# Swapping side chains on a minibinder for the bacterial ribonuclease P protein

The target, the protein component of bacterial ribonuclease P: MGDSLSRDEKILKRAEYLRLSASGKKLHTRHFIILWSENGTERARLGITASRKLGNAVARNRVKRRVREYFRLCKDQFIAADFNFIAKKGADKLSCQEVCRELQKAVLSIRNLKCSNGCS

The starting binder, a 66-residue miniprotein: QPFDYSEFSEEDQREIRNTIFLQLRMLIRDGFENAESLLSPDVLAFLEEGAEEESDAENYEIEFVQ

Predicted structure:
Amino acid sequence: MGDSLSRDEKILKRAEYLRLSASGKKLHTRHFIILWSENGTERARLGITASRKLGNAVARNRVKRRVREYFRLCKDQFIAADFNFIAKKGADKLSCQEVCRELQKAVLSIRNLKCSNGCS
Amino acid sequence: QPFDYSEFSEEDQREIRNTIFLQLRMLIRDGFENAESLLSPDVLAFLEEGAEEESDAENYEIEFVQ
């Protein structure tokens, strides 16, 4: 019930994330791969990807919850882009503080690239 | 601009590839049968290099945050 998107809206959102995953800008950190592409809106949108190889459902949900919480608390650090955070092996073993530090470093790095590219 | 996968480790390339496979499968399931038409030849070649790994895509999940 919390997901009320129509079939056509779901297809459009998945197609956007397909293009992001295939053609978007990419960087990696020790425990995440981060894909992003500017979306022409005024806000960031976030996807979180996890493999069952990361761990059991509890471990995967913990990592996703920590990324989700960082996004919600620190939205002002994100440029207006679509993001996909892919959790790598070992991400489930990080403390909450370690996840936040790693994500903030990446998110601010991306913001600095945007400022650099805005003059060209 | 073409995506250059060579700067990523083989393990990271596999993670990216499986994310793409997952999204293709979900689009096709939802009725967009020509989802591969959204991908460039370079990306299609990248996927072909890991075709045996496609079965792993069902072990991936994506959550969209609102």
């Amino acid at each position: 019930m919390g997901d009320s998107l129509s079939r056509d809206e779901k297809i459009l959102k998945r197609a956007e994330y397909l293009r992001l995953s295939a053609s978007g800008k990419k960087l990696h950190t020790r425990h995440f791969i981060i894909l992003w592409s500017e979306n022409g809106t005024e806000r960031a949108r976030l996807g979180i990807t996890a493999s069952r190889k990361l761990g059991n459902a509890v471990a995967r949900n913990r990592v996703k919850r920590r990324v989700r919480e960082y996004f919600r608390l620190c939205k002002d650090q994100f440029i207006a882009a679509d993001f996909n955070f892919i959790a790598k092996k070992g991400a489930d073993k990080l403390s909450c503080q370690e996840v936040c530090r790693e994500l903030q470093k990446a998110v601010l790095s991306i913001r600095n690239l945007k400022c650099s590219n805005g003059c060209s | 601009q073409p995506f250059d996968y060579s700067e990523f480790s083989e393990e990271d390339q596999r993670e990216i590839r499986n994310t793409i496979f997952l999204q293709l499968r979900m689009l096709i399931r939802d009725g967009f049968e020509n989802a591969e038409s959204l991908l460039s030849p370079d990306v299609l070649a990248f996927l072909e290099e890991g075709a045996e790994e496609e079965s792993d895509a069902e072990n991936y999940e994506i959550e969209f945050v609102q």

The site spanned helices and strands of the target. The binder's first helix lay across the target's Ile11, Tyr17, Leu18, Ile33 and Ile86, and its N-terminal loop reached the strand from Lys26 to His28. Its C-terminal strand paired with the target's backbone at Leu46, Ile48 and Ala50, beside the basic Arg60, Lys64 and Arg68.

All structures and outcomes here were computed, not measured. Each round tested one swap in the binder against the parent sequence, the best design up to that point.

## 1. Glutamine 23 to arginine

Gln23, in the first helix, packed on the target's Tyr17 and Leu18 and hydrogen-bonded to Ser21 and the Leu18 backbone. With arginine in its place, contact with the target was expected to weaken. No reliable pose emerged, perhaps because a long cation could not fit where the neutral amide had.

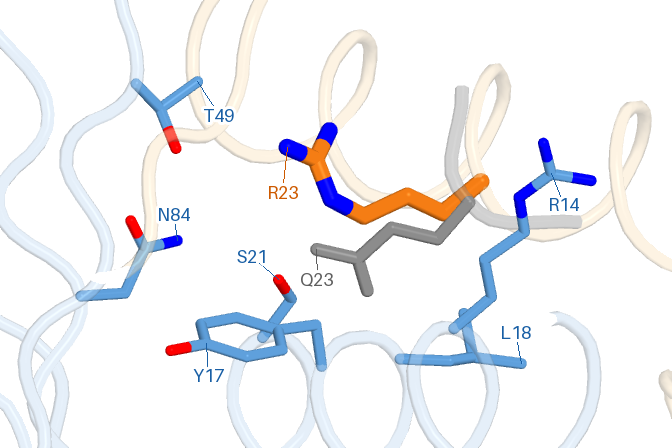
Glutamine 23 to arginine near the target's Tyr17, Leu18 and Ser21, with the old side chain gray, the new one orange and target residues blue. Throughout, dashed lines are the polar contacts of just the one model drawn; the text goes by what most predictions agree on, which may be fewer bonds.

## 2. Leucine 39 to tyrosine

Leu39, in the loop after that helix, rested on the target's Leu18. Modeling suggested that the binder lost affinity upon this swap. The variant could not be placed with confidence; a rigid phenol may have been too bulky for this leucine-to-leucine contact.

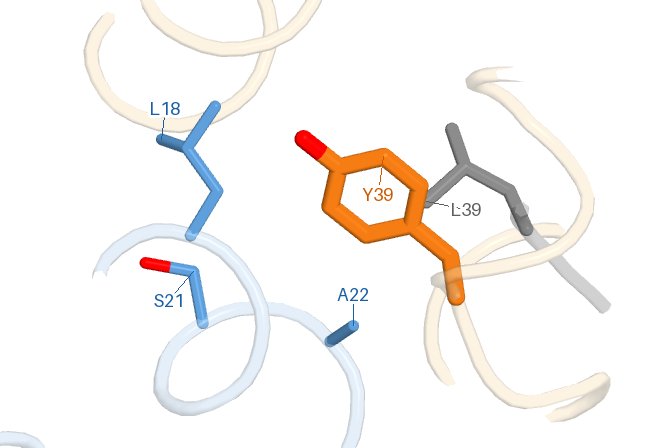
Leucine 39 to tyrosine, with the target's Leu18, Ser21 and Ala22.

## 3. Aspartate 12 to histidine

Asp12, early in the first helix, packed on the target's Ile33 and formed a salt bridge with Lys88. Predicted affinity after the swap turned out far lower. The binding mode became uncertain, plausibly because the largely neutral imidazole could not replace the charge pair.

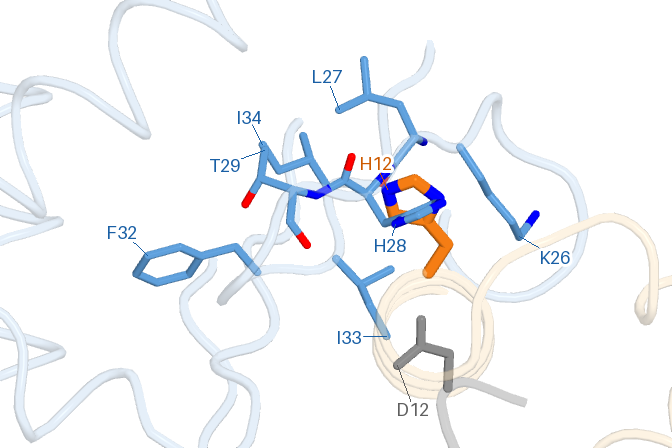
Aspartate 12 to histidine, laid onto the earlier pose, near the target's His28 and Ile33.

## 4. Tyrosine 5 to phenylalanine

Tyr5, in the N-terminal loop, only grazed the target's Ala22. When the swap was applied, computed binding strengthened. Phe5 packed on the target's Lys26 and Leu35, and the backbone of the binder's Asp4 gained a hydrogen bond to that lysine. Along the helix, Thr19 gained one to the target's Asn84. Without its hydroxyl, the ring probably settled more easily against nonpolar surface. This variant became the parent sequence.

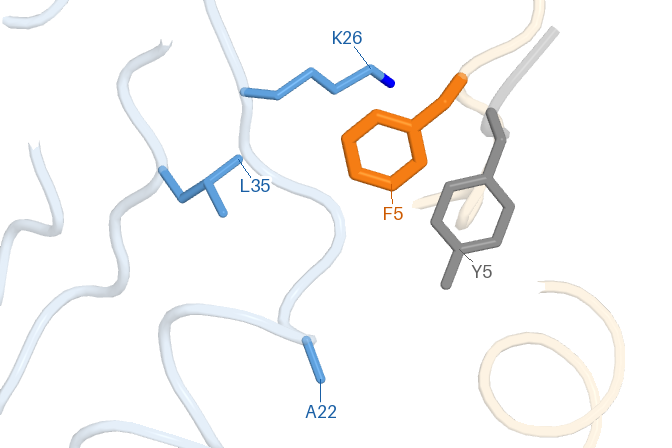
Tyrosine 5 to phenylalanine, with the target's Ala22, Lys26 and Leu35.

## 5. Glutamine 23 to leucine

In the new parent sequence, Gln23 still lay against the target's Tyr17 and Leu18. The model indicated a large loss of affinity with leucine. As with arginine, no dependable pose was found. The position seemed to need glutamine's unbranched shape and neutral polar tip more than added charge or hydrophobicity.

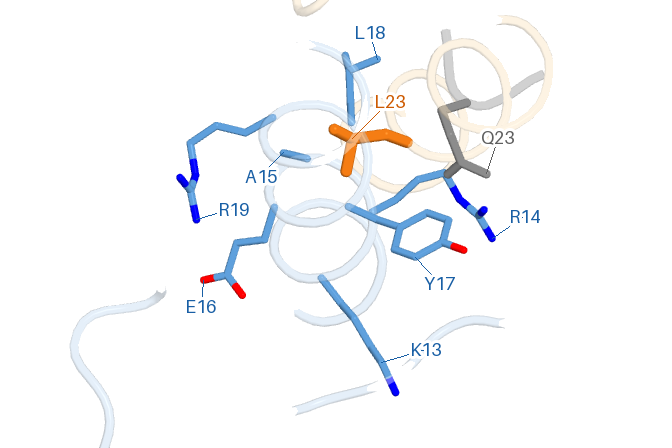
Glutamine 23 to leucine, laid onto the earlier pose, near the target's Tyr17 and Leu18.

## 6. Isoleucine 62 to valine

Ile62, on the binder's strand, packed against the target's Tyr17. Predicted affinity came out essentially unchanged. Val62 kept that contact and also met the target's Thr49, so a smaller β-branched residue apparently served equally well. With no gain, the parent sequence kept isoleucine.

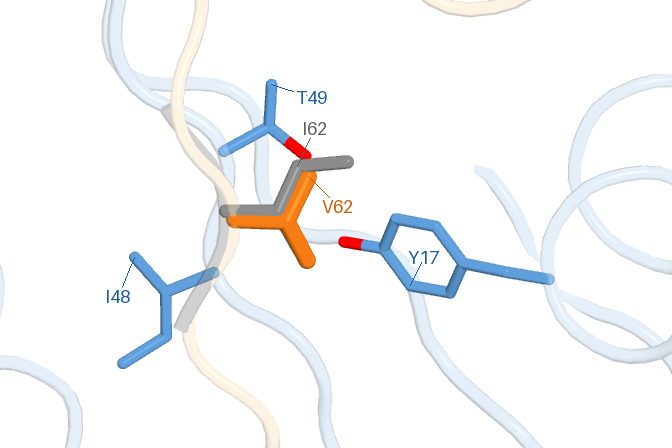
Isoleucine 62 to valine, with the target's Tyr17, Ile48 and Thr49.

## 7. Alanine 35 to valine

Ala35, in a loop, just brushed the target's Leu18. With valine there, binding was expected to persist much as before. Val35 made no lasting contact with the target, which suggested a peripheral position, and the swap was not kept.

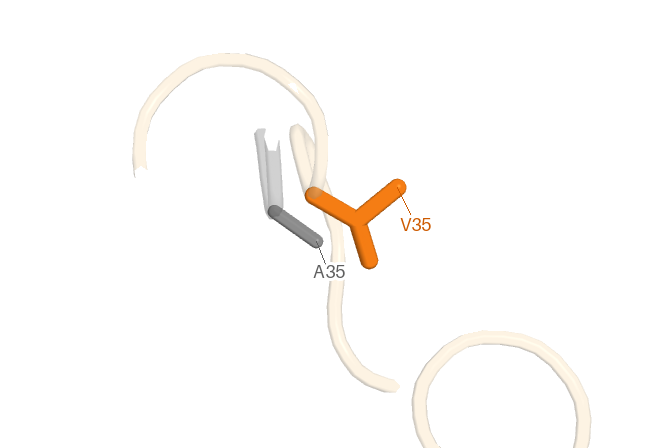
Alanine 35 to valine, with no target residue close enough to be drawn.

## 8. Aspartate 56 to phenylalanine

Asp56, in the loop before the strand, had paired with the target's Lys53 at the start but now had no stable partner. Modeling suggested that the swap cost the binder affinity. Phe56 found no partner either, and small shifts elsewhere gave no clear explanation. Leaving a large hydrophobic ring unburied may have been unfavorable.

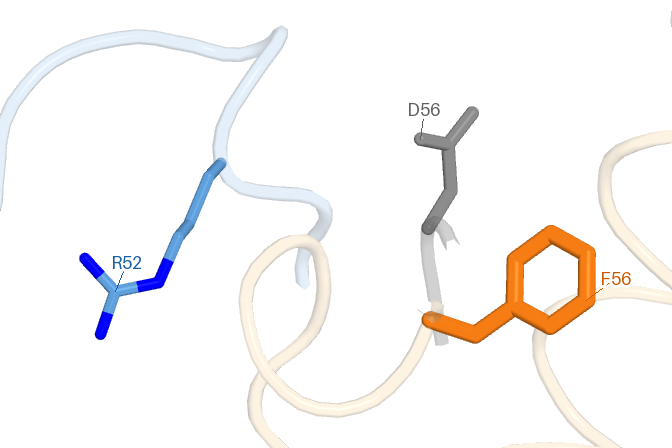
Aspartate 56 to phenylalanine, with the target's Arg52.

## 9. Valine 65 to glutamine

Val65, near the strand's end, shared a backbone hydrogen bond with the target's Leu46 and packed on Leu46, Ile48, Arg68 and Phe71. Computed affinity following the swap turned out about the same. Gln65 lost the packing but held the backbone bond, so strand pairing probably mattered more here than the side chain. Valine stayed.

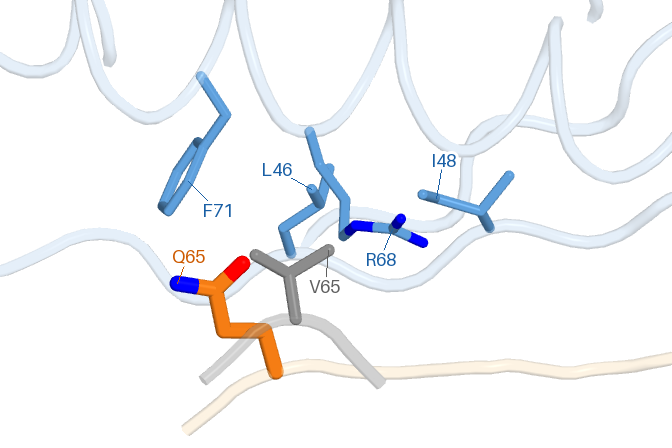
Valine 65 to glutamine, with the target's Leu46, Ile48, Arg68 and Phe71.

## 10. Aspartate 30 to serine

Asp30, at the end of the first helix, packed on the target's Ile11. When serine was introduced, predicted binding held roughly steady. Ser30 kept that packing and hydrogen-bonded to the target's Arg14 and, through its own backbone, to Arg7. Negative charge seemed dispensable here, but the swap brought no advantage and was dropped.

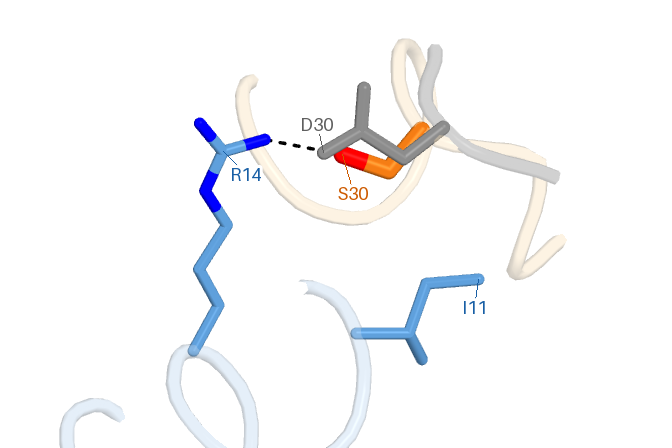
Aspartate 30 to serine, with the target's Ile11 and Arg14.

## 11. Aspartate 56 to asparagine

Asp56 still lacked a consistent contact with the target. Modeling suggested that the binder retained its affinity with asparagine. Asn56 only skimmed the target's Lys53. Taken with round 8, this implied that a small polar residue sufficed, charged or not. The parent sequence was unchanged.

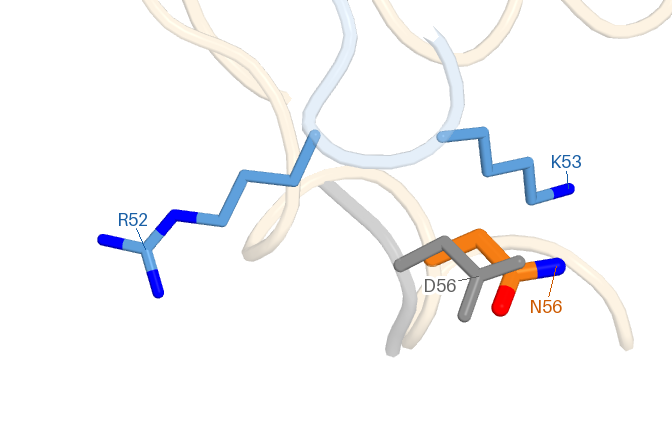
Aspartate 56 to asparagine, with the target's Arg52 and Lys53.

## 12. Glutamate 15 to aspartate

Glu15, in the first helix, leaned on the target's Ile33. Predicted affinity after the swap turned out higher. Asp15 made only glancing contact with the target's Ile33, Ile86 and Lys88, while the binder's distant Glu63 gained a salt bridge to the target's Lys64. The shorter acid may have eased crowding, though the local contacts did not explain the gain. The swap joined Phe5 in the parent sequence.

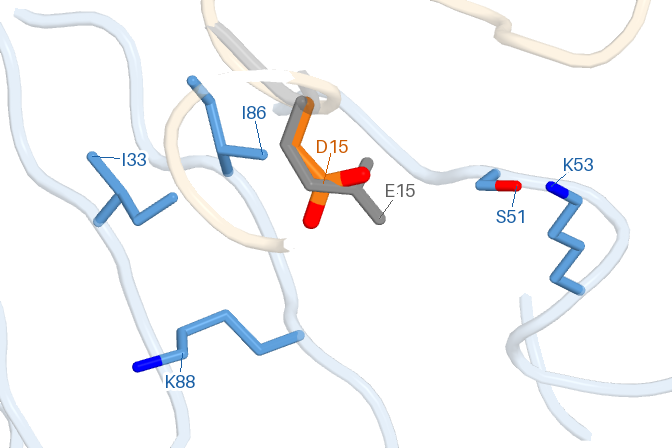
Glutamate 15 to aspartate, with the target's Ile33, Lys53, Ile86 and Lys88.

## 13. Leucine 27 to phenylalanine

Leu27, late in the first helix, sat against the target's Ile11, Arg14, Ala15 and Leu18. With the swap applied, binding was expected to weaken. Phe27 touched the same residues, but the binder's Phe32 lost its packing on the target's Ile11. The larger ring probably crowded a patch that leucine already filled.

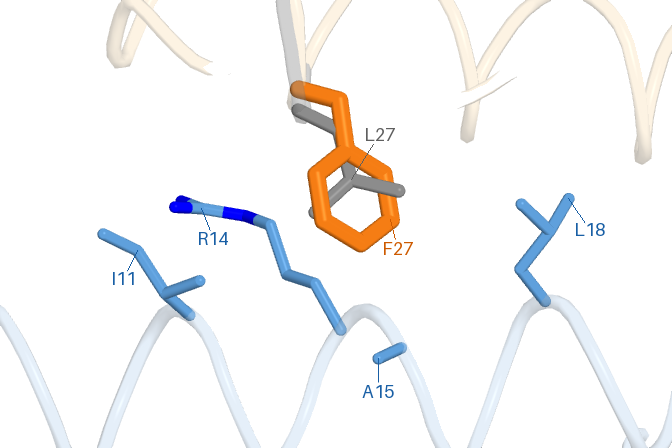
Leucine 27 to phenylalanine, with the target's Ile11, Arg14, Ala15 and Leu18.

## 14. Glutamate 63 to tyrosine

Glu63, in mid-strand, paired with the target's Ile48 backbone and formed salt bridges with Lys64 and Arg68. The model showed the binder keeping about the same affinity. Tyr63 preserved the pairing, packed on those same residues and hydrogen-bonded to the target's Arg68, apparently offsetting the lost charge. Glutamate was retained.

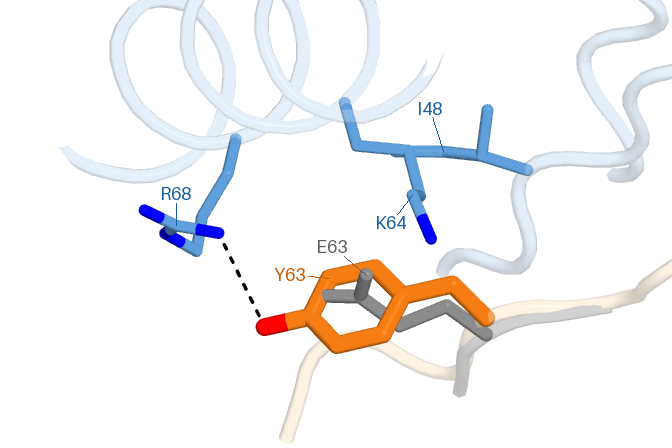
Glutamate 63 to tyrosine, with the target's Ile48, Lys64 and Arg68.

## 15. Glutamate 61 to alanine

Glu61, on the same face of the strand, paired with the target's Ala50 backbone, packed on Ala50 and Arg60, and formed salt bridges with Arg60 and Lys64. Computed affinity following the swap came out much lower. Ala61 kept only the backbone bond. Unlike tyrosine in round 14, a methyl group offered nothing in exchange for the salt bridges, which likely explained the drop.

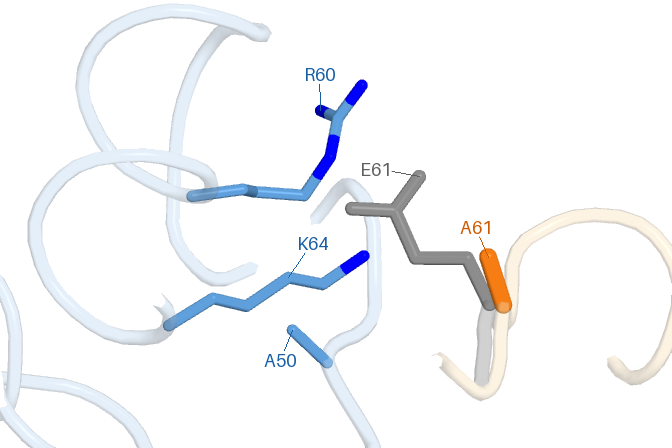
Glutamate 61 to alanine, with the target's Ala50, Arg60 and Lys64.

## 16. Phenylalanine 3 to glutamate

Phe3, near the N-terminus, lay on the target's Ala22 and Gly24. When the swap was applied, predicted binding strengthened greatly. Glu3 made a backbone-to-backbone hydrogen bond with the target's Lys26 and bonded to both the backbone and side chain of His28. The binder's Pro2 now packed on the target's Lys25 and Leu113, and its Glu11 paired with Lys53, although Phe5 left the target's Leu35. The carboxylate appeared to anchor the N-terminus along the target's strand. This became the parent sequence.

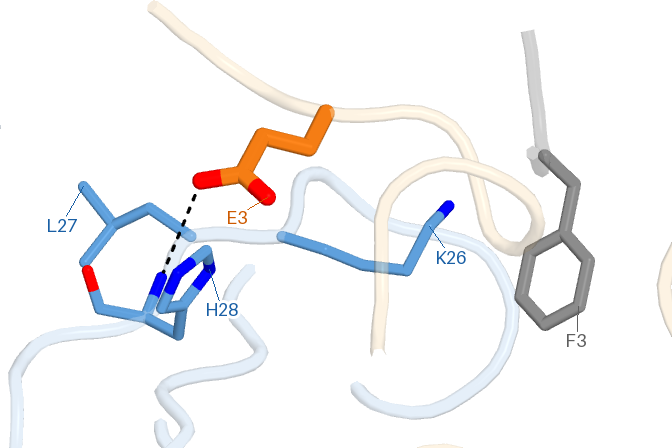
Phenylalanine 3 to glutamate, with the old binder laid onto the new pose beside the target's Lys26, Leu27 and His28.

## 17. Phenylalanine 32 to tryptophan

Phe32, just past the first helix, covered the target's Ile11, Leu12 and Ala15. Modeling suggested a loss of affinity upon the swap. Trp32 still met Ile11 and Ala15 on the target but no longer Leu12. As at position 27, a bigger ring seemed to fit this helical surface less well.

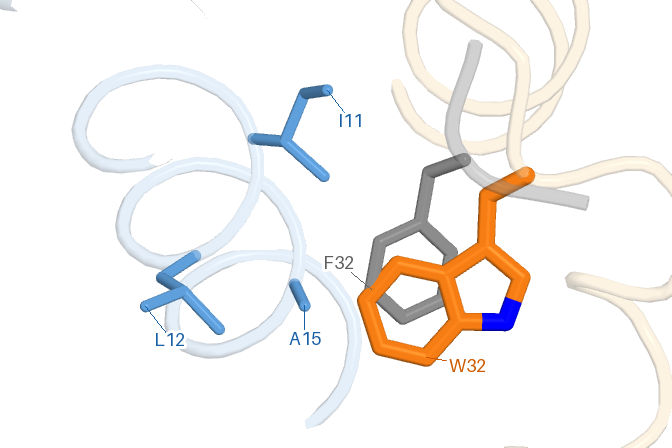
Phenylalanine 32 to tryptophan, with the target's Ile11, Leu12 and Ala15.

## 18. Glutamate 3 to asparagine

Glu3 was hydrogen-bonded to the target's Lys26 and His28. Predicted affinity with asparagine turned out lower. Asn3 barely reached the target's Ala22, Ser23 and Lys26, and the binder's Pro2 lost its packing too. Polarity alone appeared insufficient: the anchor probably needed glutamate's length, its charge or both.

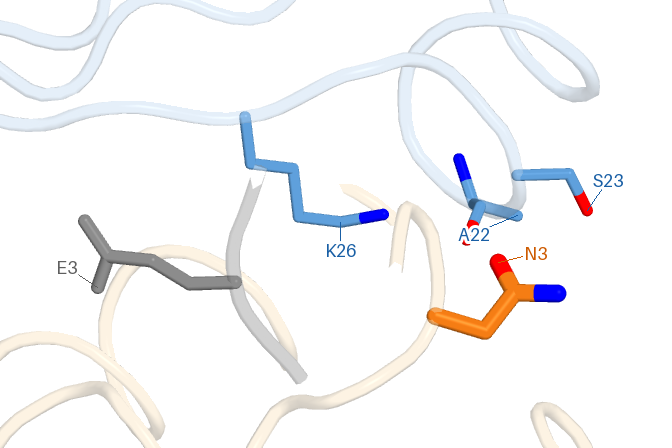
Glutamate 3 to asparagine, with the old binder laid onto the new pose beside the target's Ala22, Ser23 and Lys26.

## 19. Aspartate 30 to glutamate

Asp30 again rested on the target's Ile11. With the longer acid, binding was expected to remain about the same. Glu30 kept that contact and, like serine, added a backbone hydrogen bond to the target's Arg7. The position seemed tolerant of different polar residues, and aspartate stayed.

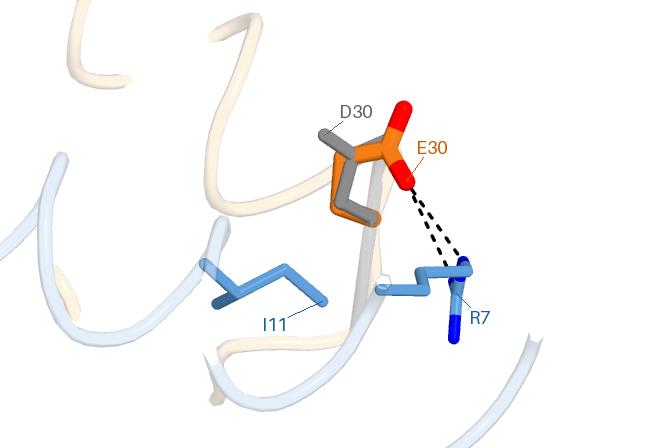
Aspartate 30 to glutamate, with the target's Arg7 and Ile11.

## The best design

The best design came from round 16 and carried tyrosine 5 to phenylalanine, glutamate 15 to aspartate and phenylalanine 3 to glutamate. It was predicted to bind far better than the starting binder, with a confidently modeled interface in which Asp15 now paired with the target's Lys53.

Its sequence: QPEDFSEFSEEDQRDIRNTIFLQLRMLIRDGFENAESLLSPDVLAFLEEGAEEESDAENYEIEFVQ

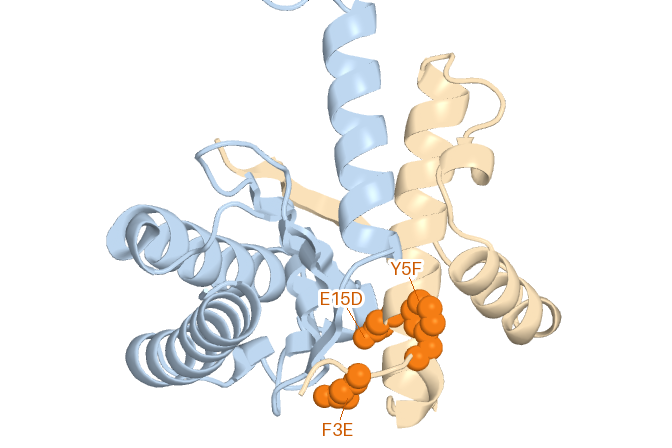
The final complex, with the target pale blue, the binder pale orange and the side chains that differ from the start as orange spheres.

## What this target wants from a binder

The predictions favored acids at specific binder positions: Glu3 against the target's His28, Asp12 against Lys88, and Glu61 against Arg60 and Lys64. At position 15 they preferred aspartate to glutamate. Charge mattered little at positions 30 and 56, and tyrosine could stand in for Glu63.

On the target's helix from Ile11 to Leu18, they favored the existing fit of the binder's Leu27, Phe32 and Leu39, with glutamine at position 23. Phenylalanine suited position 5, against the target's Lys26. The binder's strand kept its backbone pairing with the target's Leu46, Ile48 and Ala50 through every swap made on it, and tolerated other side chains at 62, 63 and 65.

The changes predicted to hurt were removing the acid at 3, 12 or 61, replacing Gln23 with arginine or leucine, putting larger rings at 27, 32 or 39, and leaving an aromatic without a partner at 56.